Editing a nanobody against a CheW-like domain

The nanobody covers a largely hydrophobic patch of strands and loops on its target, a CheW-like domain-containing protein from Desulfuromonas sp. The site also takes in part of the last helix and two acidic side chains. All structures and binding effects described here are computed predictions rather than measurements.

Target sequence: MTAKVALLNFGGRDYSLPVDGIRHILQEPELFPLAGLCKGLAGVFLFSGEIVPMVSGDILADGETGGCGKNSYTIVYQSDYGSIGLPIEAAVRIVESQDGSFREATAEDESAVVSHFFQYREHNYPVLDIEKLLTLLSI

Starting nanobody: EVQLVESGGGLVQPGGSLRLSCAASGGIYILDVMGWFRQAPGKEREFVAAIFRRSGSTAYADSVKGRFTISADNSKNTAYLQMNSLKPEDTAVYYCAKTRPRGPDDWGQGTLVTVSS

Backbone model:
Amino acid sequence: MTAKVALLNFGGRDYSLPVDGIRHILQEPELFPLAGLCKGLAGVFLFSGEIVPMVSGDILADGETGGCGKNSYTIVYQSDYGSIGLPIEAAVRIVESQDGSFREATAEDESAVVSHFFQYREHNYPVLDIEKLLTLLSI
Amino acid sequence: EVQLVESGGGLVQPGGSLRLSCAASGGIYILDVMGWFRQAPGKEREFVAAIFRRSGSTAYADSVKGRFTISADNSKNTAYLQMNSLKPEDTAVYYCAKTRPRGPDDWGQGTLVTVSS
């Protein structure tokens, strides 16, 4: 069995994400917005009797002018910190990992949330590291 | 398997108040959310309120905004739901839920709230 990789757009930028952490994909879940200050979180939504925090689409952007696009779908992802919602701008595309290859980021292309790339056909998709993404919420 | 313990339900007249408690075990995590659902007979379970325990940020269903207040005492690992101006429509079993690092949320057995004359 070959592992699968999801190709998605988060915060206006293309990423890849291993499928084994994805629990479900919802279309436009009802979002209950936060009252009070909570950087990088957009609210909560319900999934199968669970309260799931939604990561803000602009978590990687400047606080004033985030690059959030319109989000039609939400990935429910199992993290080491619990389930989270990842807002994405288009339907996820699933591909076989063996149809591409992984490489470590170089010093020139690594970031706070990207340490690997998935090379697929004509594109390099940064691998979104969900645990590193969530450490940005530690404030 | 007792991980969350709800208490504080009961019978109250319309316009009355109740305070629900949810005592949890375990630590407080980076994305630690505690919240309340409710389910009336024959209806789907619905969201009531949630609190992010590290930041103190809250979310509410529209039907309870302004009447219910969720809070937490992290030293006691406990969340509270203060319910004011109760209506017959608030009658339900109230369930506490808490996110956890791996797997589905934990929730308790519920506490019954009845609002009637």
């Amino acid at each position: 069995m070959t592992a699968k990789v999801a190709l998605l757009n988060f915060g206006g930028r293309d990423y890849s994400l291993p499928v084994d952490g994805i629990r479900h994909i919802l279309q436009e879940p009802e979002l209950f917005p936060l009252a009070g200050l909570c950087k990088g979180l957009a609210g909560v939504f319900l999934f199968s009797g669970e309260i799931v925090p939604m990561v803000s689409g602009d978590i990687l952007a400047d606080g004033e002018t985030g690059g959030c696009g319109k989000n039609s779908y939400t990935i429910v992802y199992q993290s080491d910190y619990g389930s989270i919602g990842l807002p994405i701008e288009a339907a996820v595309r699933i591909v076989e990992s063996q149809d591409g290859s992984f490489r470590e980021a170089t010093a020139e292309d690594e970031s706070a949330v990207v340490s690997h790339f998935f090379q697929y056909r004509e594109h390099n998709y940064p691998v979104l590291d969900i645990e590193k993404l969530l450490t940005l919420l530690s404030i | 398997e007792v991980q969350l313990v709800e208490s504080g339900g009961g019978l109250v007249q319309p316009g009355g108040s109740l305070r629900l408690s949810c005592a949890a075990s375990g630590g407080i995590y980076i994305l630690d959310v505690m919240g309340w659902f409710r389910q009336a007979p024959g209806k789907e379970r619905e969201f009531v309120a949630a609190i992010f325990r590290r930041s103190g940020s809250t979310a509410y269903a529209d039907s309870v905004k302004g009447r219910f207040t969720i809070s937490a005492d992290n030293s006691k690992n406990t969340a509270y739901l203060q319910m004011n101006s109760l209506k017959p429509e608030d009658t339900a079993v109230y369930y506490c839920a808490k996110t956890r690092p791996r797997g589905p949320d934990d929730w308790g057995q519920g506490t019954l709230v009845t609002v009637s004359s």

Numbering runs sequentially along each chain, with no antibody scheme. Of the binder's three variable loops, CDR1 lies against target Y81, L134 and L137, CDR2 covers target L34, L41, V44 and P53, and CDR3 reaches target E50 and D80. Binder framework residues F37 and F47 together cover target F32, V44, L46 and I51. Every edit is made in the binder, on the best design so far.

1. The first round combines F52→N and S55→Y in CDR2. F52 rests on target L34, L41, V44 and P53, while S55 grazes target C38. Predicted binding is weaker, and the edits are dropped. Y55 now lies against target C38, but N52 finds no lasting partner. A small polar amide is probably a poor replacement for a ring on this hydrophobic patch.

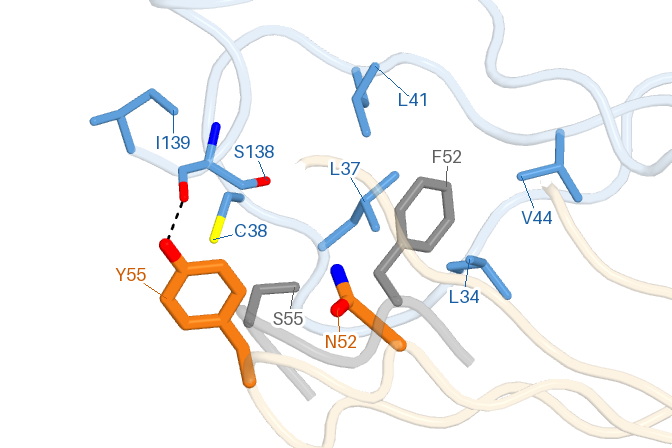
F52→N and S55→Y near target L34, C38, L41 and V44, with old side chains gray, new ones orange and target residues blue. Each close-up shows one of several predicted models, with close polar atoms joined by dashes; the description keeps to bonds found in a majority of the models.

2. S57→N in CDR2 comes with P104→L in CDR3. The serine touches target L34, and the proline target E50. The variant ranks lower and is set aside. Neither new side chain holds a steady contact, and binder P101 loses its backbone hydrogen bond with target G82. These uncompensated losses may explain the result.

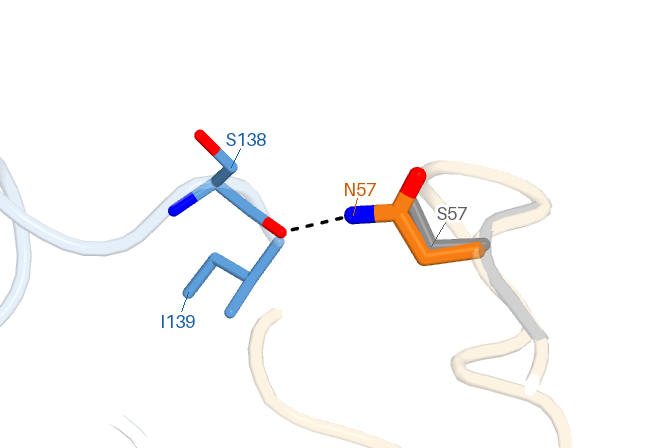
S57→N, with the old binder laid onto the new pose and target S138 and I139 drawn.

3. Next come L31→I in CDR1 and G103→R in CDR3. L31 leans on target L134 and L137, while G103 only brushes target E50 and Q78. Predicted affinity decreases, so neither edit stays. I31 keeps the helix contacts and adds target P53, but R103 forms no salt bridge, and neighboring P101 and P104 lose contacts. The bulky arginine may disturb CDR3.

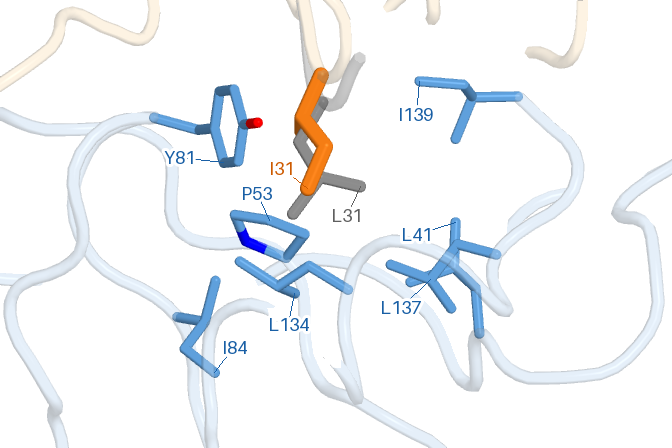
L31→I among target P53, Y81, L134 and L137.

4. This round pairs I30→V in CDR1 with R102→H in CDR3. I30 sits against target Y81, and R102 forms a salt bridge with target D80. The pair ranks lower and is discarded. V30 still reaches the tyrosine, whereas H102 has no stable contact. Histidine is shorter and mostly neutral, making the lost salt bridge the likely cost.

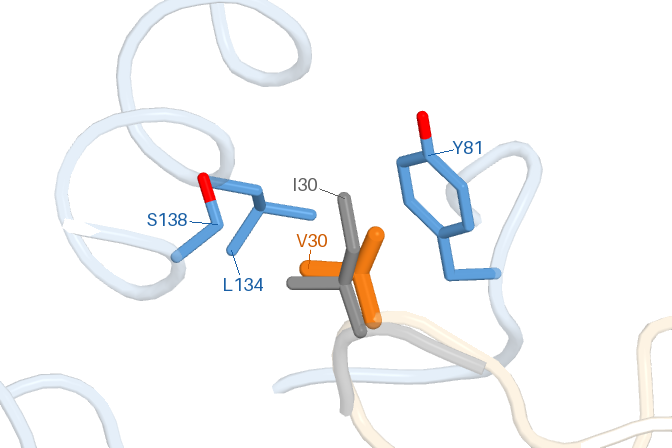
I30→V beside target Y81, L134 and S138.

5. F52→L and S57→G change the CDR2 ring on the hydrophobic patch and the serine beside target L34. Predicted binding is about the same, and the starting design stays. L52 retains only target L41, and G57 makes glancing contacts. Binder L31 and V33 pick up target P53, which may offset the smaller side chain.

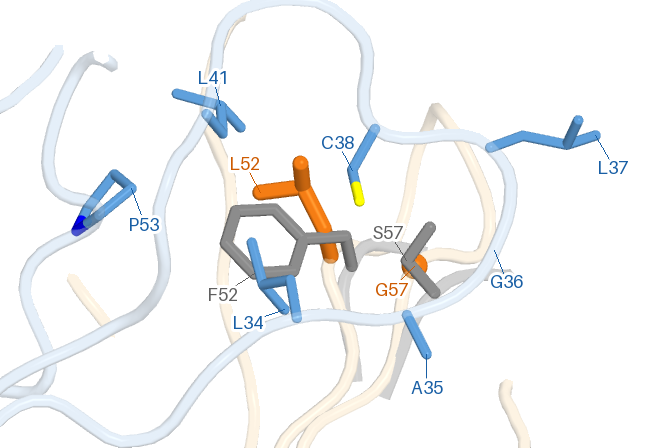
F52→L and S57→G near target L34, C38, L41 and P53.

6. L31→P, S57→V and D105→E alter all three loops. L31 meets the target helix and S57 meets target L34. D105 hydrogen-bonds to the backbone of target I51 but lies near the like charge of target E50. Predicted binding is far weaker, and the edits are rejected. The binder cannot be placed reliably, so contacts offer no explanation, although proline could distort CDR1.

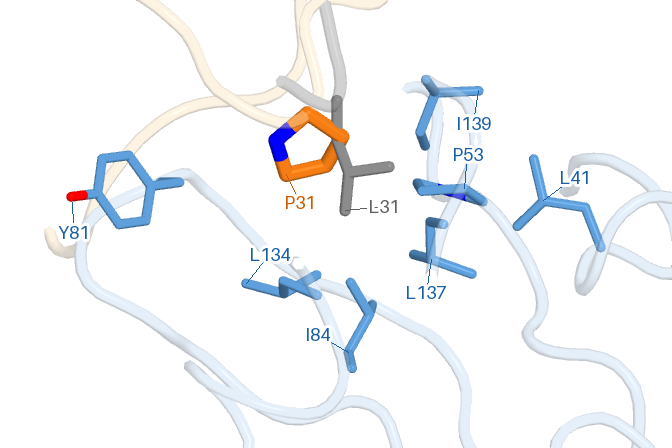
L31→P with target P53, Y81, L134 and L137.

7. G35→L in CDR1 joins S57→Y and D105→E. G35 scarcely reaches target I51, S57 touches target L34, and D105 lies against target E50. Predicted affinity decreases, and nothing is kept. L35 and E105 now press on target I51 and Y57 adds target L41, but binder F47 and A59 lose target L46 and F32, respectively. The added bulk may displace the framework, and glutamate retains the negative charge.

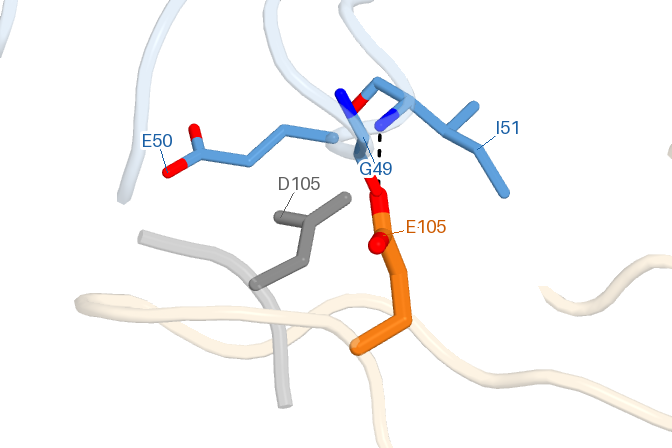
D105→E beside target G49, E50 and I51.

8. The edits are I28→T and V33→F in CDR1, with S55→G. I28 has no steady partner, while V33 and S55 skim target I51 and C38, respectively. The ranking is essentially unchanged, so the starting design remains. F33 spreads over target L34, L41, V44 and P53, but binder F52 gives up all of these except L41. One ring seems simply to take over from the other. T28 and G55 stay unengaged.

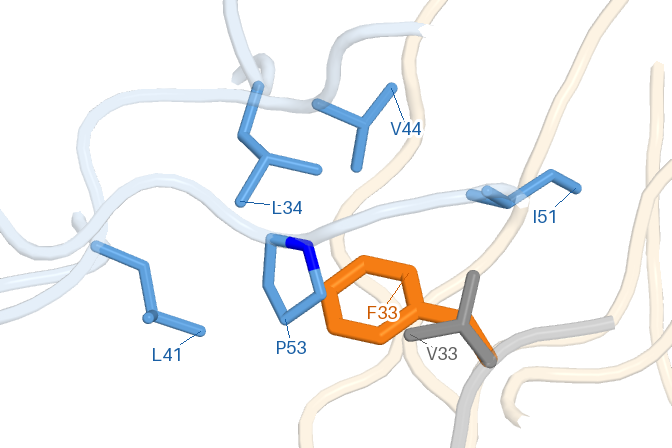
V33→F among target L34, L41, V44, I51 and P53.

9. L31→Y, T58→Y and G103→I are tried together. L31 contacts the target helix, T58 in CDR2 shares a backbone hydrogen bond with target A35, and G103 grazes target E50 and Q78. The variant ranks far lower and is dropped. No dependable pose emerges. Three larger side chains may crowd the interface, but none can be singled out.

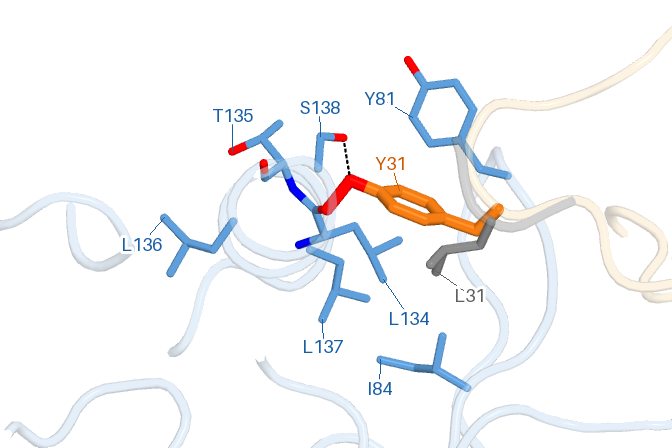
L31→Y with target Y81, I84, L134 and L137.

10. F52→I accompanies P101→L in CDR3. F52 covers the hydrophobic patch, and the P101 backbone hydrogen-bonds to target Q78 and G82. Predicted affinity holds about level, and the edits are not adopted. I52 retains only target L34. L101 keeps the bond to target Q78 and trades the other for packing against target Y81 and G82. With binder L31 and V33 also reaching target P53, gains plausibly balance losses.

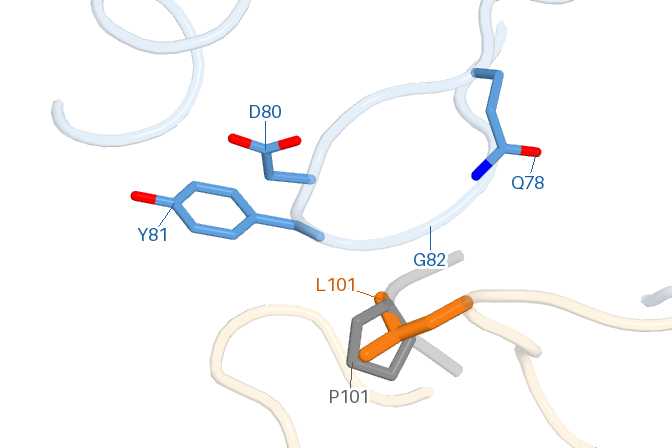
P101→L beside target Q78, D80, Y81 and G82.

11. S57→G and P101→G replace the serine on target L34 and the proline bonded to target Q78 and G82. Predicted binding changes little, leaving the starting design in place. G57 touches only lightly and G101 disengages. However, binder R100 now bonds to the backbone of target D80 and rests on target Y81, suggesting that CDR3 can find another grip.

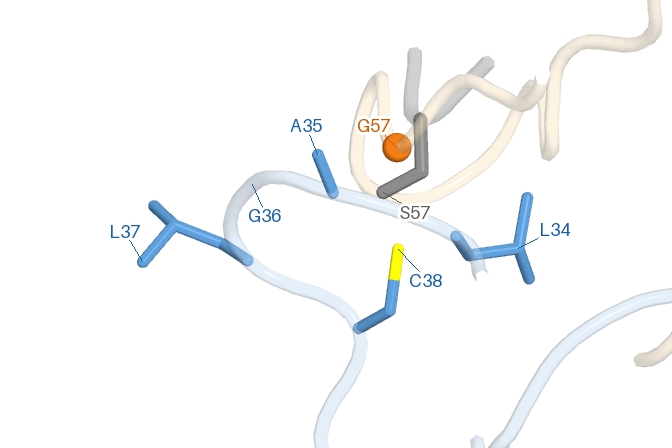
S57→G along the target loop from L34 to C38.

12. CDR2 receives S55→P and T58→V. S55 brushes target C38, and T58 makes the backbone bond with target A35. The design ranks lower and is not kept. P55 now grazes target S138 and I139, V58 loses the bond, and binder F47 leaves target V44 and L46. A shift of the loop may be unsettling the adjacent framework.

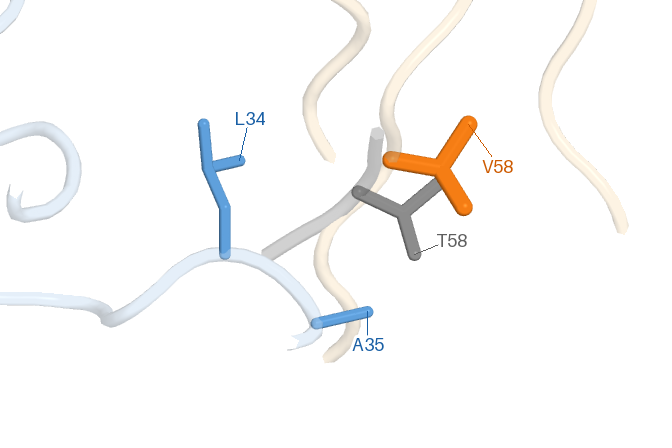
T58→V beside target L34 and A35.

13. Y29→S in CDR1 is paired with T58→G. Y29 has no lasting target contact, while T58 bonds to target A35. Predicted binding is stronger, and this becomes the best design so far. G58 preserves the bond, which needs no side chain. S29 brushes target Y81, and binder I30 gains target T135. Smaller residues may let the loops settle, though these modest changes do not fully explain the gain.

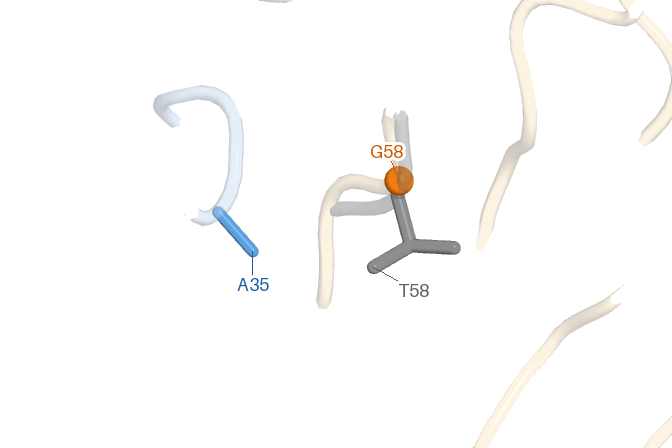
T58→G beside target A35.

14. The next edits are L31→I and S57→A. In the current design, L31 touches target Y81 and L134, and S57 touches target L34. Predicted affinity increases, and both are carried forward. I31 adds target P53 and G82, A57 keeps target L34, and binder T99 gains target I51. Alanine's methyl group plausibly suits its leucine neighbor. L31→I also appears in the lower-ranked round 3, so accompanying changes evidently matter.

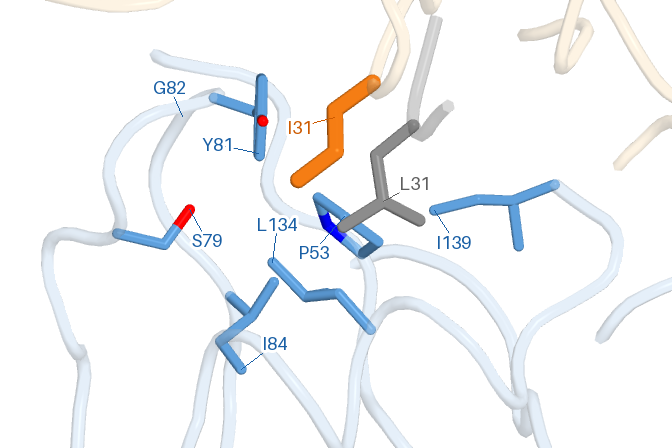
L31→I among target P53, Y81, G82 and L134.

15. I31→A and G58→S follow. I31 lies among target P53, Y81, G82 and L134, and G58 bonds to target A35. Predicted affinity decreases sharply, and both edits are undone. S58 keeps the bond, but A31 merely grazes target I139, and binder I30 loses target Y81. The loss of hydrophobic bulk at position 31 is the likelier cause.

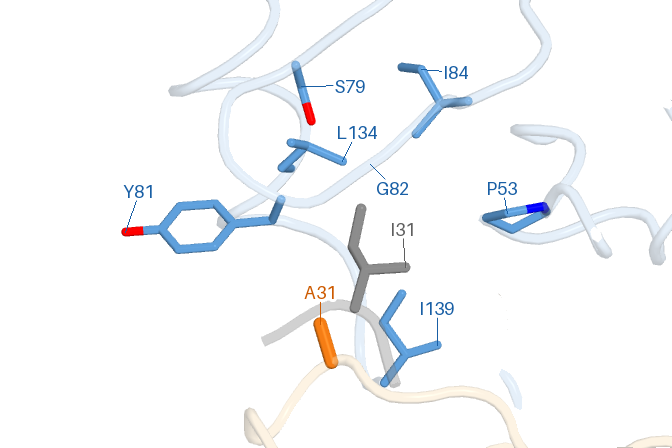
I31→A with target P53, Y81, L134 and I139.

16. G35→R and S55→R introduce two arginines. G35 is just within reach of target I51, and S55 now rests on target I139. This variant ranks far lower and is discarded. Without a reliable pose, no new contacts can be assigned. A long charged side chain may fit poorly beside hydrophobic target I51, where binder L35 also accompanies a decline.

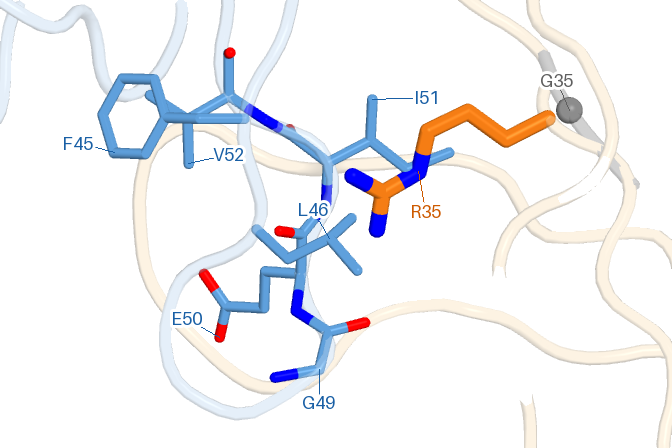
G35→R near target L46, E50 and I51, with the variant laid onto the earlier design's pose.

17. V33→F, F52→Y and D105→N are combined. V33 touches target I51, F52 covers the hydrophobic patch, and D105 sits by target E50. Predicted binding is stronger, and all three are kept. F33 covers target L41, V44, I51 and P53, while Y52 takes target C38 and L41, so the rings appear to share the surface better than in round 8. N105 keeps the bond to target I51 and adds a backbone hydrogen bond to target E50, probably also relieving charge repulsion.

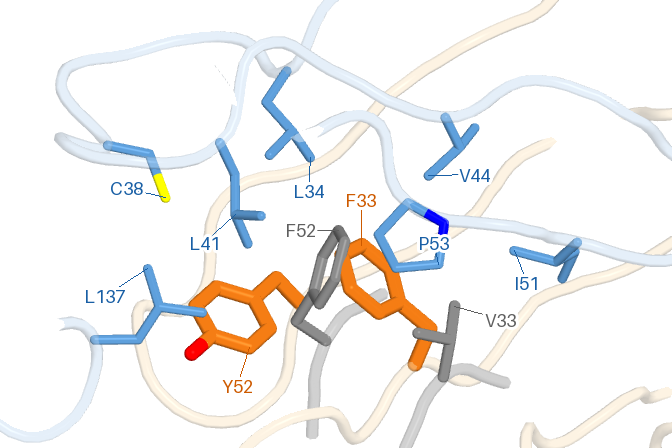
F52→Y and V33→F among target C38, L41, V44, I51 and P53.

The best design overall carries Y29→S, L31→I, V33→F, F52→Y, S57→A, T58→G and D105→N. It ranks far higher than the start, and its interface is predicted with confidence.

Final nanobody: EVQLVESGGGLVQPGGSLRLSCAASGGISIIDFMGWFRQAPGKEREFVAAIYRRSGAGAYADSVKGRFTISADNSKNTAYLQMNSLKPEDTAVYYCAKTRPRGPNDWGQGTLVTVSS

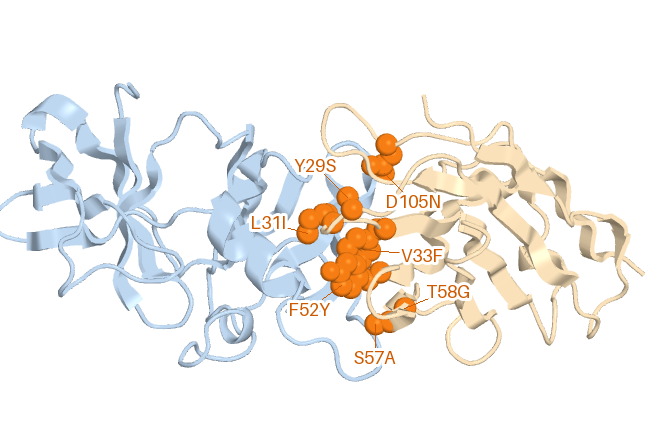
The final complex, with the target pale blue, the binder pale orange and side chains that differ from the start as orange spheres.

Because every round changes several residues, preferences at single positions are inferences. The predictions favor broad hydrophobic cover: binder I30 on target Y81 and the helix, I31 on target P53 and Y81, and aromatic F33 and Y52 around target L41. Framework F37 and F47, never edited, extend this cover. Aliphatic residues also seem tolerated at binder position 52.

Around that core, the predictions favor small residues at binder positions 57 and 58, with the backbone bond to target A35 intact. In CDR3 they favor arginine at 102 opposite target D80 and neutral asparagine at 105 beside target E50. Binder P101 supplies backbone hydrogen bonds, although it appears replaceable.

The changes to avoid in the binder are those that accompany weaker predicted binding: bulk at 35, 55, 57, 58 or 103, alanine, proline or tyrosine at 31, asparagine at 52, histidine at 102, and glutamate at 105.